The target is molybdopterin-guanine dinucleotide biosynthesis protein A, from bacteria; the sequence may be one domain of it: MDRDVVDVTRTGEYRLRLKFQDGTVGELDFAGFLSFSGVFAPLKDPAEFAKVRVDPELGTVVWPNGADLDPYVLYSRVTGAPLPGQA
The binder is a nanobody, numbered sequentially along the chain shown: QVQLQESGGGLVQAGGSLRLSCAASGNISRIYAAGWYRQAPGKERELVAGITRYGRTKYADSVKGRFTISRDNAKNTVYLQMNSLKPEDTAVYYCAVKDNELAQFSGEFDYWGQGTQVTVSS

The predicted pose of the binder on its target:
């Protein structure tokens, strides 16, 4: 998909650098982005947050407990672009 | 809020096909993702297939290549086409939707149907 995440690098306790299929790169501080509730609650532990990886089938980041994030939301947060269909 | 009604379940012989429908009512404009879950007796409920408003799909490994999820936004309806059915597909199938788009397929779905029985005879 045109907003797929293809690479992730941890750059701080809750900070990730994301690379998208279109070559866009950006960083997000997930402590300010996530509420750490529901499926994300275990990720408040930095050791669990650090286990993030890209799942190529989902086109996004996932954690071992199955938590994932919508790649269009991530792209919008990195770039400031509106979500598709909302521009 | 949103109410969901499944239909299309029933009894079918192994190797057969069924198409499940999930009609949504209420304020559907907030629907980000829809999914089909199933629960067999004595088993935990599992996500069988999901689809987001952006067209991303996910399938359980046990149904890949046999089941297809689709969505008709004009009719507020979600479908599950089930081909090459096996006795192990026997379960109650639940339609579910969520309106929060932060998580793609993880987390809890907000609204659930009452379920439709699918029984596959050997």
Nobody has measured binding here: the structures and the effects of every mutation are a model's predictions.

What happens if Tyr54, in the binder's second CDR loop, becomes leucine? In the starting design, this tyrosine packs against the target's Asp70, Tyr72 and Pro84. Tyr54Leu is predicted to be damaging, so the starting design remains the current lead. Leu54 still reaches Tyr72 and Pro84 but loses Asp70, probably because it has no polar group to offer an acidic neighbour.

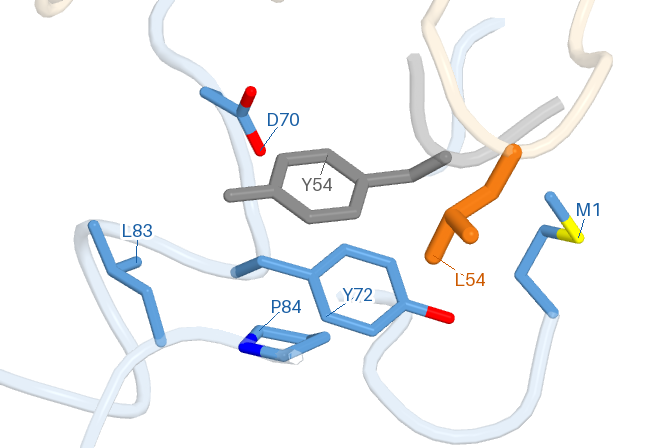
Tyr54Leu beside the target's Asp70, Tyr72 and Pro84, with the old side chain in gray, the new one in orange and the target's residues in blue. The close-ups each come from a single predicted structure, whose polar contacts are dashed; the text follows the consensus of the predictions, so the two can differ.

Would a larger side chain help at position 103, in the third CDR loop? Ala103 rests against the target's Phe40, and Ala103Tyr puts a bulky aromatic there. Predicted binding is reduced, and the lead stays as it is. Tyr103 keeps Phe40, but neighbouring Leu102 loses its contacts with the target's Leu34 and Phe40. The likely reason is size: tyrosine seems to crowd its neighbours.

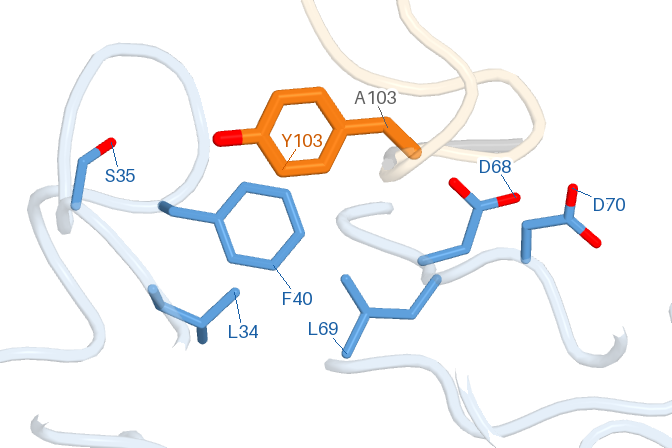
Ala103Tyr near the target's Phe40, Leu34 and Leu69.

What about three changes in the same loop, Glu101Pro/Gln104Met/Phe109Trp? Glu101 packs on the target's Val73. Gln104 hydrogen-bonds to Asp68 through both backbone and side chain, and its side chain also bonds to the backbone of Leu58. Phe109 has no steady target contact. Together the mutations are predicted to be advantageous, and this variant becomes the current lead. Pro101 keeps Val73, while Met104 keeps its backbone bond to Asp68 and now packs on Leu58, Leu69, Asp70 and Pro71. Methionine's greasy side chain plausibly suits that surface, but the trio cannot be credited residue by residue.

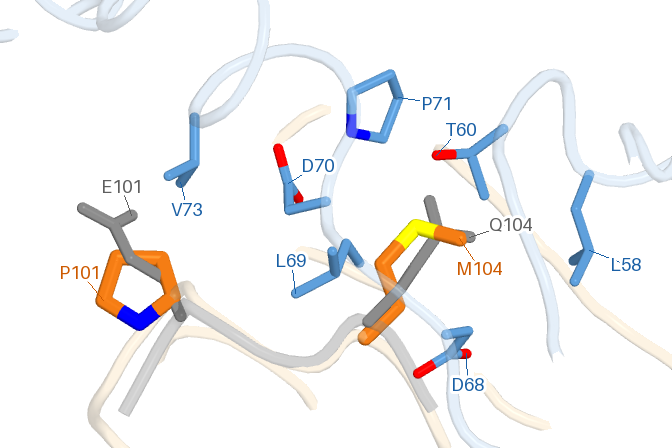
Gln104Met and Glu101Pro near the target's Leu58, Asp68, Pro71 and Val73.

Can the lead accept Arg56Lys/Pro101Leu/Gly107Phe? Arg56, in the second CDR loop, forms a salt bridge with the target's Asp4, packs on Met1 and hydrogen-bonds to the backbone of Leu58. Pro101 packs on Val73, and Gly107 only grazes Val39. The combination is predicted to be strongly damaging and is dropped. Lys56 keeps both the salt bridge and the hydrogen bond, as its positive charge would suggest. Leu101 makes only slight contacts, and Phe107 makes none that last. Which mutation does the harm is unresolved.

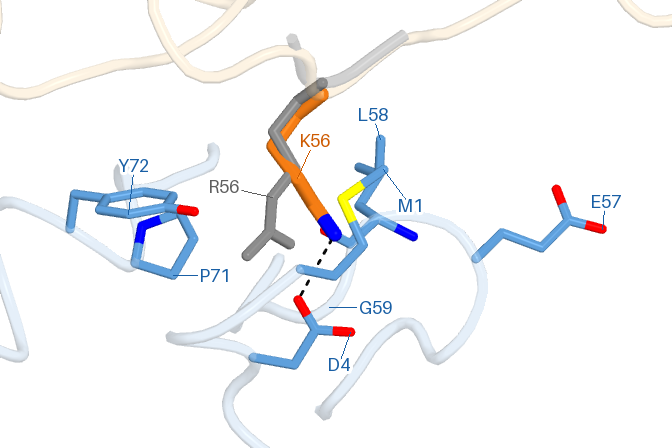
Arg56Lys near the target's Met1, Asp4 and Leu58.

And Tyr32Met/Tyr54Phe/Leu102Gly? Tyr32, in the first CDR loop, hydrogen-bonds to the target's Asp70 and packs on it. Tyr54 covers Asp70, Tyr72 and Pro84. Leu102 packs on Phe33, Leu34, Phe40 and Leu69, and its backbone pairs with that of Asp70. Predicted binding is greatly reduced, and the lead is kept. Met32 has no steady contact, whereas Phe54 keeps its neighbours and adds Leu83. Gly102 retains only the backbone pairing, as expected for a residue with no side chain to pack, though the three effects cannot be separated.

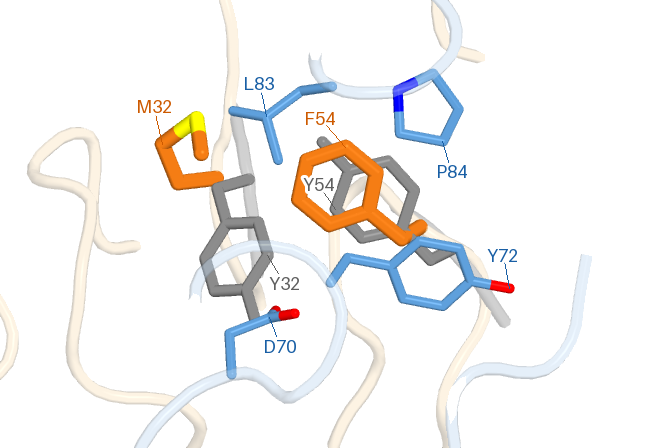
Tyr54Phe and Tyr32Met near the target's Asp70, Tyr72, Leu83 and Pro84.

If glycine removes too much at 102, might an aromatic do better? The variant is Lys58Arg/Leu102Tyr/Gly107Arg. Lys58 packs on the target's Leu58, Leu102 sits among Phe33, Leu34, Phe40 and Leu69, and Gly107 brushes Val39. This combination, too, is predicted to be strongly damaging, and the lead stands. Arg58 keeps Leu58. Tyr102 keeps Phe33, Phe40, Leu69 and the backbone pairing, but not Leu34. Arg107 merely grazes Asn65. Contacts at 54, 56 and 104 also thin out, and no single mutation can be blamed.

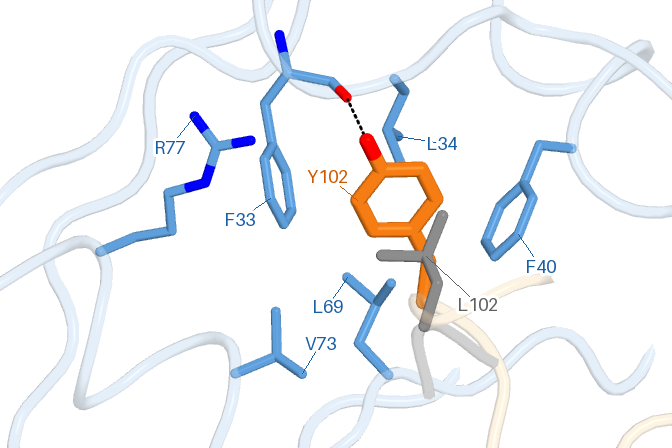
Leu102Tyr near the target's Phe33, Leu34, Phe40 and Leu69.

Does Tyr54Leu fare differently in the new lead, alongside Thr57Ile and Gly107Ile? Tyr54 again touches the target's Asp70, Tyr72 and Pro84, while Thr57 and Gly107 have only slight contacts, with Leu58 and Val39. The trio is predicted to be strongly damaging and goes no further. Leu54 loses Asp70 once more, and neither isoleucine makes a steady contact. Leucine's lack of a polar group may contribute, but the other two mutations may matter as well.

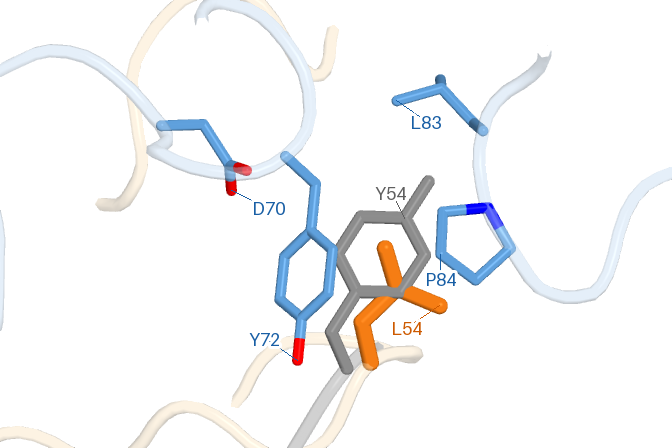
Tyr54Leu near the target's Asp70, Tyr72, Leu83 and Pro84.

What follows from Tyr32Gln/Phe105Ile/Ser106Val? Tyr32 bonds to the target's Asp70. Phe105 packs on Leu58, and its backbone bonds to Asp68. Ser106 packs on Val39 and Ala67 and hydrogen-bonds to Asp68 through both side chain and backbone. Predicted binding is greatly reduced, and the lead is unchanged. The model does not place this variant reliably, so its new contacts cannot be read. Valine cannot make the serine side chain's hydrogen bonds, which may be part of the loss.

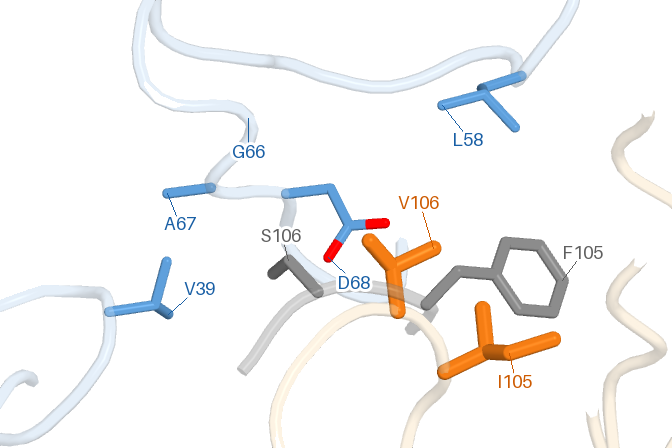
Ser106Val and Phe105Ile laid onto the earlier design's pose, near the target's Val39, Leu58, Ala67 and Asp68.

How much rests on Phe105 by itself? Phe105Gln replaces the aromatic that packs on the target's Leu58, at a position whose backbone also bonds to Asp68. This single mutation is predicted to be strongly damaging, and the lead keeps its phenylalanine. Again there is no dependable placement to inspect. The probable reason is the loss of a greasy aromatic surface against Leu58.

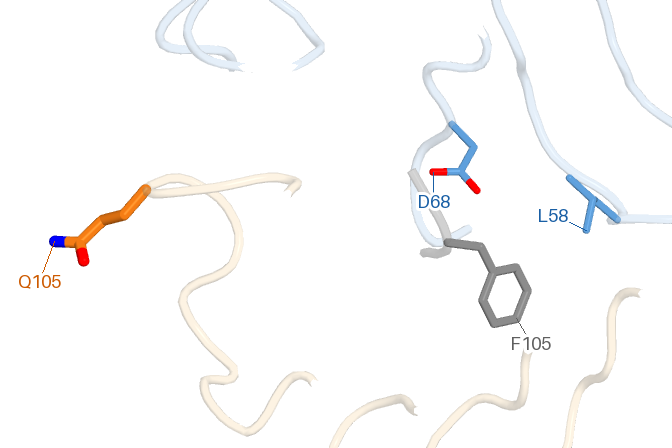
Phe105Gln laid onto the earlier design's pose, near the target's Leu58 and Asp68.

Is Met104 essential to the lead? Met104Gln restores the original residue, giving up a side chain that packs on the target's Leu58, Leu69, Asp70 and Pro71. Predicted binding is essentially unchanged, and the lead retains methionine. Gln104 keeps the backbone bond to Asp68, and its side chain bonds to the backbone of Leu58. Polar bonding seems able to stand in for greasy packing here.

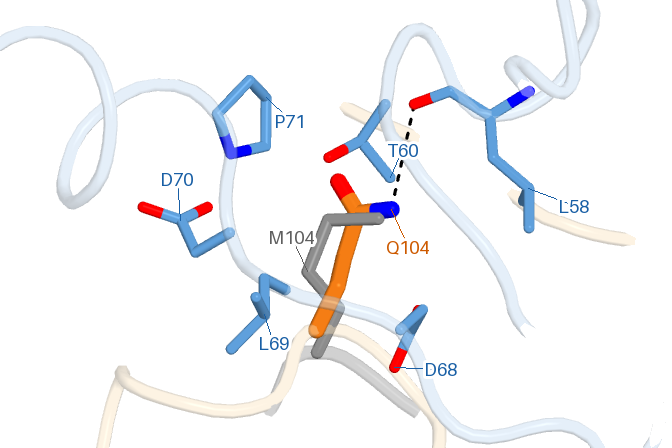
Met104Gln near the target's Leu58, Asp68, Asp70 and Pro71.

Does Lys58 need its charge? Lys58Leu removes it from a residue whose steady contact is the target's Leu58. The mutation is predicted to be tolerated, with no gain that would change the lead. Leu58 of the binder still packs on Leu58 of the target, a natural match between two greasy side chains.

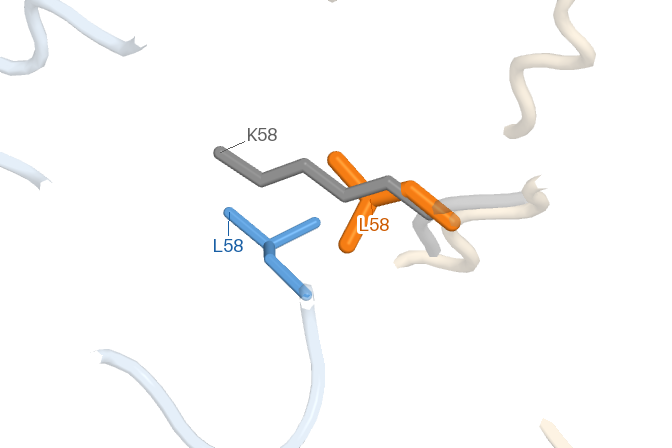
Lys58Leu beside the target's Leu58.

Can Gly107 take even a small side chain? Gly107Ser tests this where glycine just grazes the target's Val39. Predicted binding is reduced, and glycine stays in the lead. Ser107 still grazes Val39, Met104 gains contact with Asp68, and Leu102 loses Phe40. These shifts don't clearly explain the result; perhaps the loop needs glycine's flexibility.

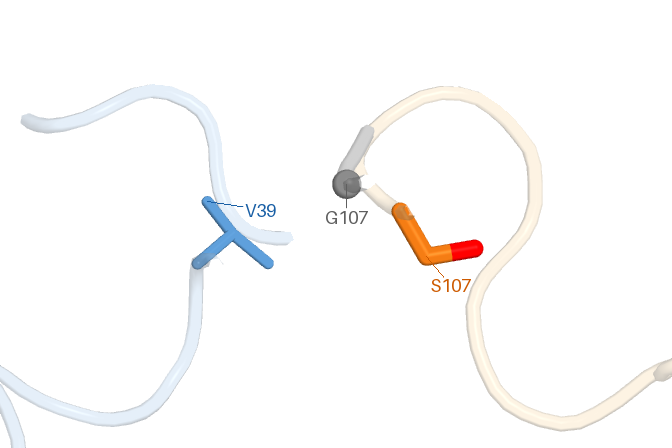
Gly107Ser near the target's Val39.

What of Tyr32His/Tyr54Arg/Arg56Lys? Tyr32 bonds to the target's Asp70, Tyr54 packs on Asp70, Tyr72 and Pro84, and Arg56 bridges to Asp4. The set is predicted to be tolerated, and the lead does not change. His32 keeps the hydrogen bond and packing at Asp70, Arg54 keeps only Tyr72, and Lys56 keeps the salt bridge. Retained polarity at 32 and charge at 56 may help offset the lost packing.

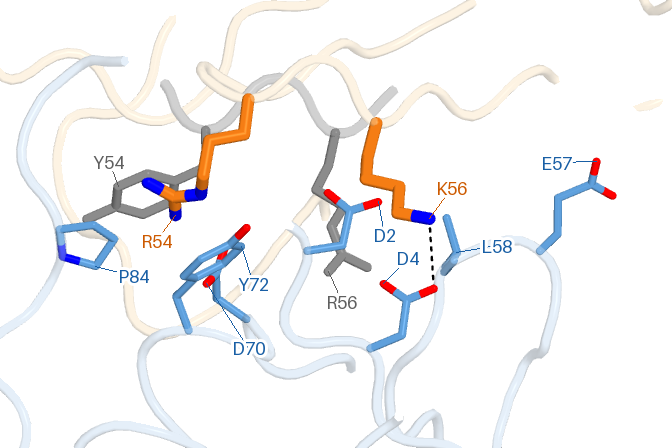
Arg56Lys and Tyr54Arg near the target's Asp4, Leu58, Asp70 and Tyr72.

How does the lead respond to Tyr54Met/Ala103Ile/Met104Lys? Tyr54 touches the target's Asp70, Tyr72 and Pro84, Ala103 touches Phe40, and Met104 packs on Leu58, Leu69, Asp70 and Pro71. The combination is predicted to be strongly damaging and is not kept. No reliable placement is available, so neither the new contacts nor the culprit can be identified.

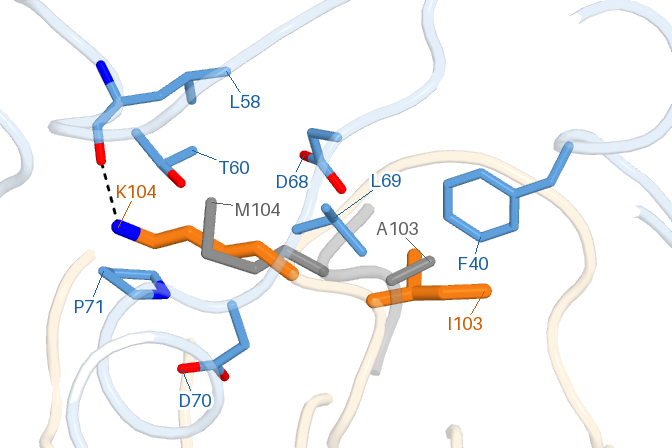
Met104Lys and Ala103Ile near the target's Phe40, Leu58, Asp68 and Pro71.

And Leu102Asp/Phe105Ser/Ser106Thr? These replace the leucine among the target's Phe33, Leu34, Phe40 and Leu69, the phenylalanine on Leu58, and the serine bonded to Asp68. Predicted binding drops sharply, and the lead remains. The placement is again unreliable. Putting a negative charge among greasy residues probably hurts, but losing Phe105 could also account for much of the damage.

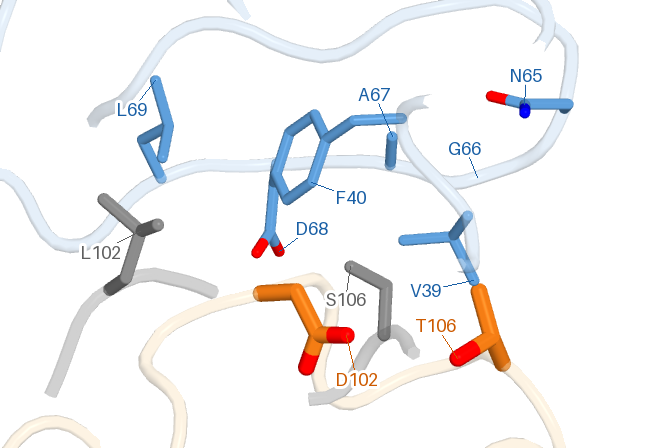
Ser106Thr and Leu102Asp near the target's Phe40, Ala67, Asp68 and Leu69.

Tyrosine at 103 was too much; what about threonine? Ala103Thr is a modest enlargement beside the target's Phe40. It is predicted to be advantageous, and the variant becomes the current lead. Thr103 still packs on Phe40, while Leu102 gives up Leu34. The contacts don't show where the gain comes from, though threonine is small enough to fit where tyrosine seems to crowd.

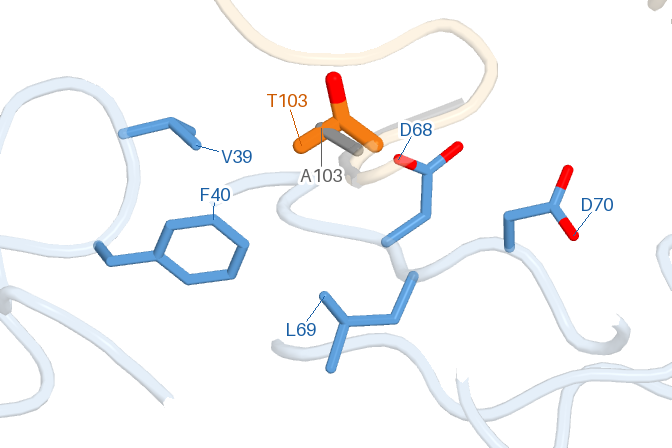
Ala103Thr near the target's Phe40, Leu69 and Asp70.

Finally, can position 102 carry a positive charge? Leu102Arg replaces a side chain that now packs on the target's Phe33, Phe40 and Leu69, with its backbone paired to Asp70. The mutation is predicted to be damaging, and leucine stays. Arg102 has only slight contacts, including Phe40 and Leu69, and the backbone pairing is gone. A charged side chain is probably a poor match for this greasy patch.

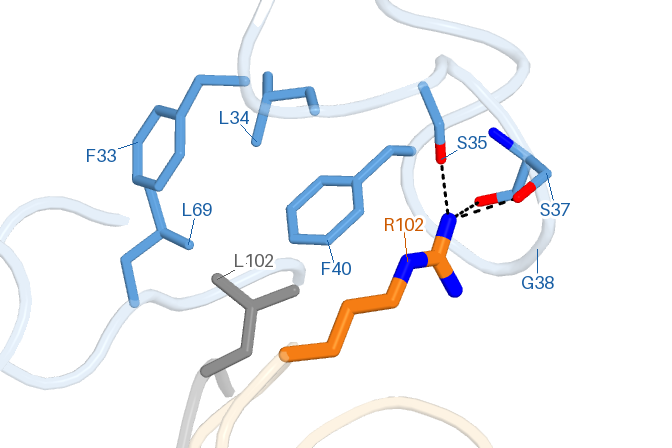
Leu102Arg near the target's Phe33, Leu34, Phe40 and Leu69.

The best design is therefore the starting nanobody with Glu101Pro/Ala103Thr/Gln104Met/Phe109Trp, and its predicted binding is much improved over the start: QVQLQESGGGLVQAGGSLRLSCAASGNISRIYAAGWYRQAPGKERELVAGITRYGRTKYADSVKGRFTISRDNAKNTVYLQMNSLKPEDTAVYYCAVKDNPLTMFSGEWDYWGQGTQVTVSS

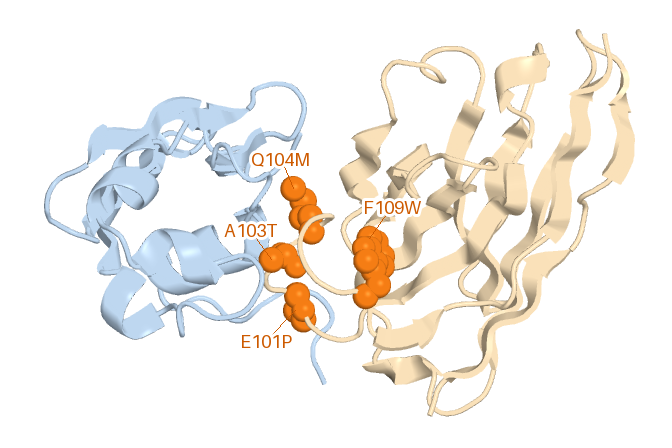
The whole final complex, with the target in pale blue, the binder in pale orange and the side chains that differ from the start as orange spheres.

What, then, do the predictions favor against this target? The clearest need is an aromatic at 105 against the target's Leu58: glutamine alone is strongly damaging, and the combinations carrying isoleucine or serine fail too. Position 102 favors leucine among Phe33, Phe40 and Leu69. Arginine alone is damaging there, and glycine, tyrosine and aspartate appear only in failing combinations. At 103, near Phe40, small threonine is favored and bulky tyrosine is not.

Near Asp70, tyrosine is the safest choice at 54, since leucine alone is damaging, although arginine passes in one tolerated combination. Position 32 seems to want a polar partner for Asp70, and histidine can serve in that same combination. Position 56 favors a positive charge facing Asp4. Lys64 forms a salt bridge with Glu57, but no variant tests it.

Some positions are more forgiving: 58 accepts lysine or leucine, and 104 accepts methionine or glutamine. Ser106 bonds extensively to Asp68 and is worth keeping, though its replacements were never tested alone. Glycine is best left at 107, where serine alone is damaging. The gain that came with Pro101, Met104 and Trp109 appears not to depend on methionine, but how the other two contribute remains open.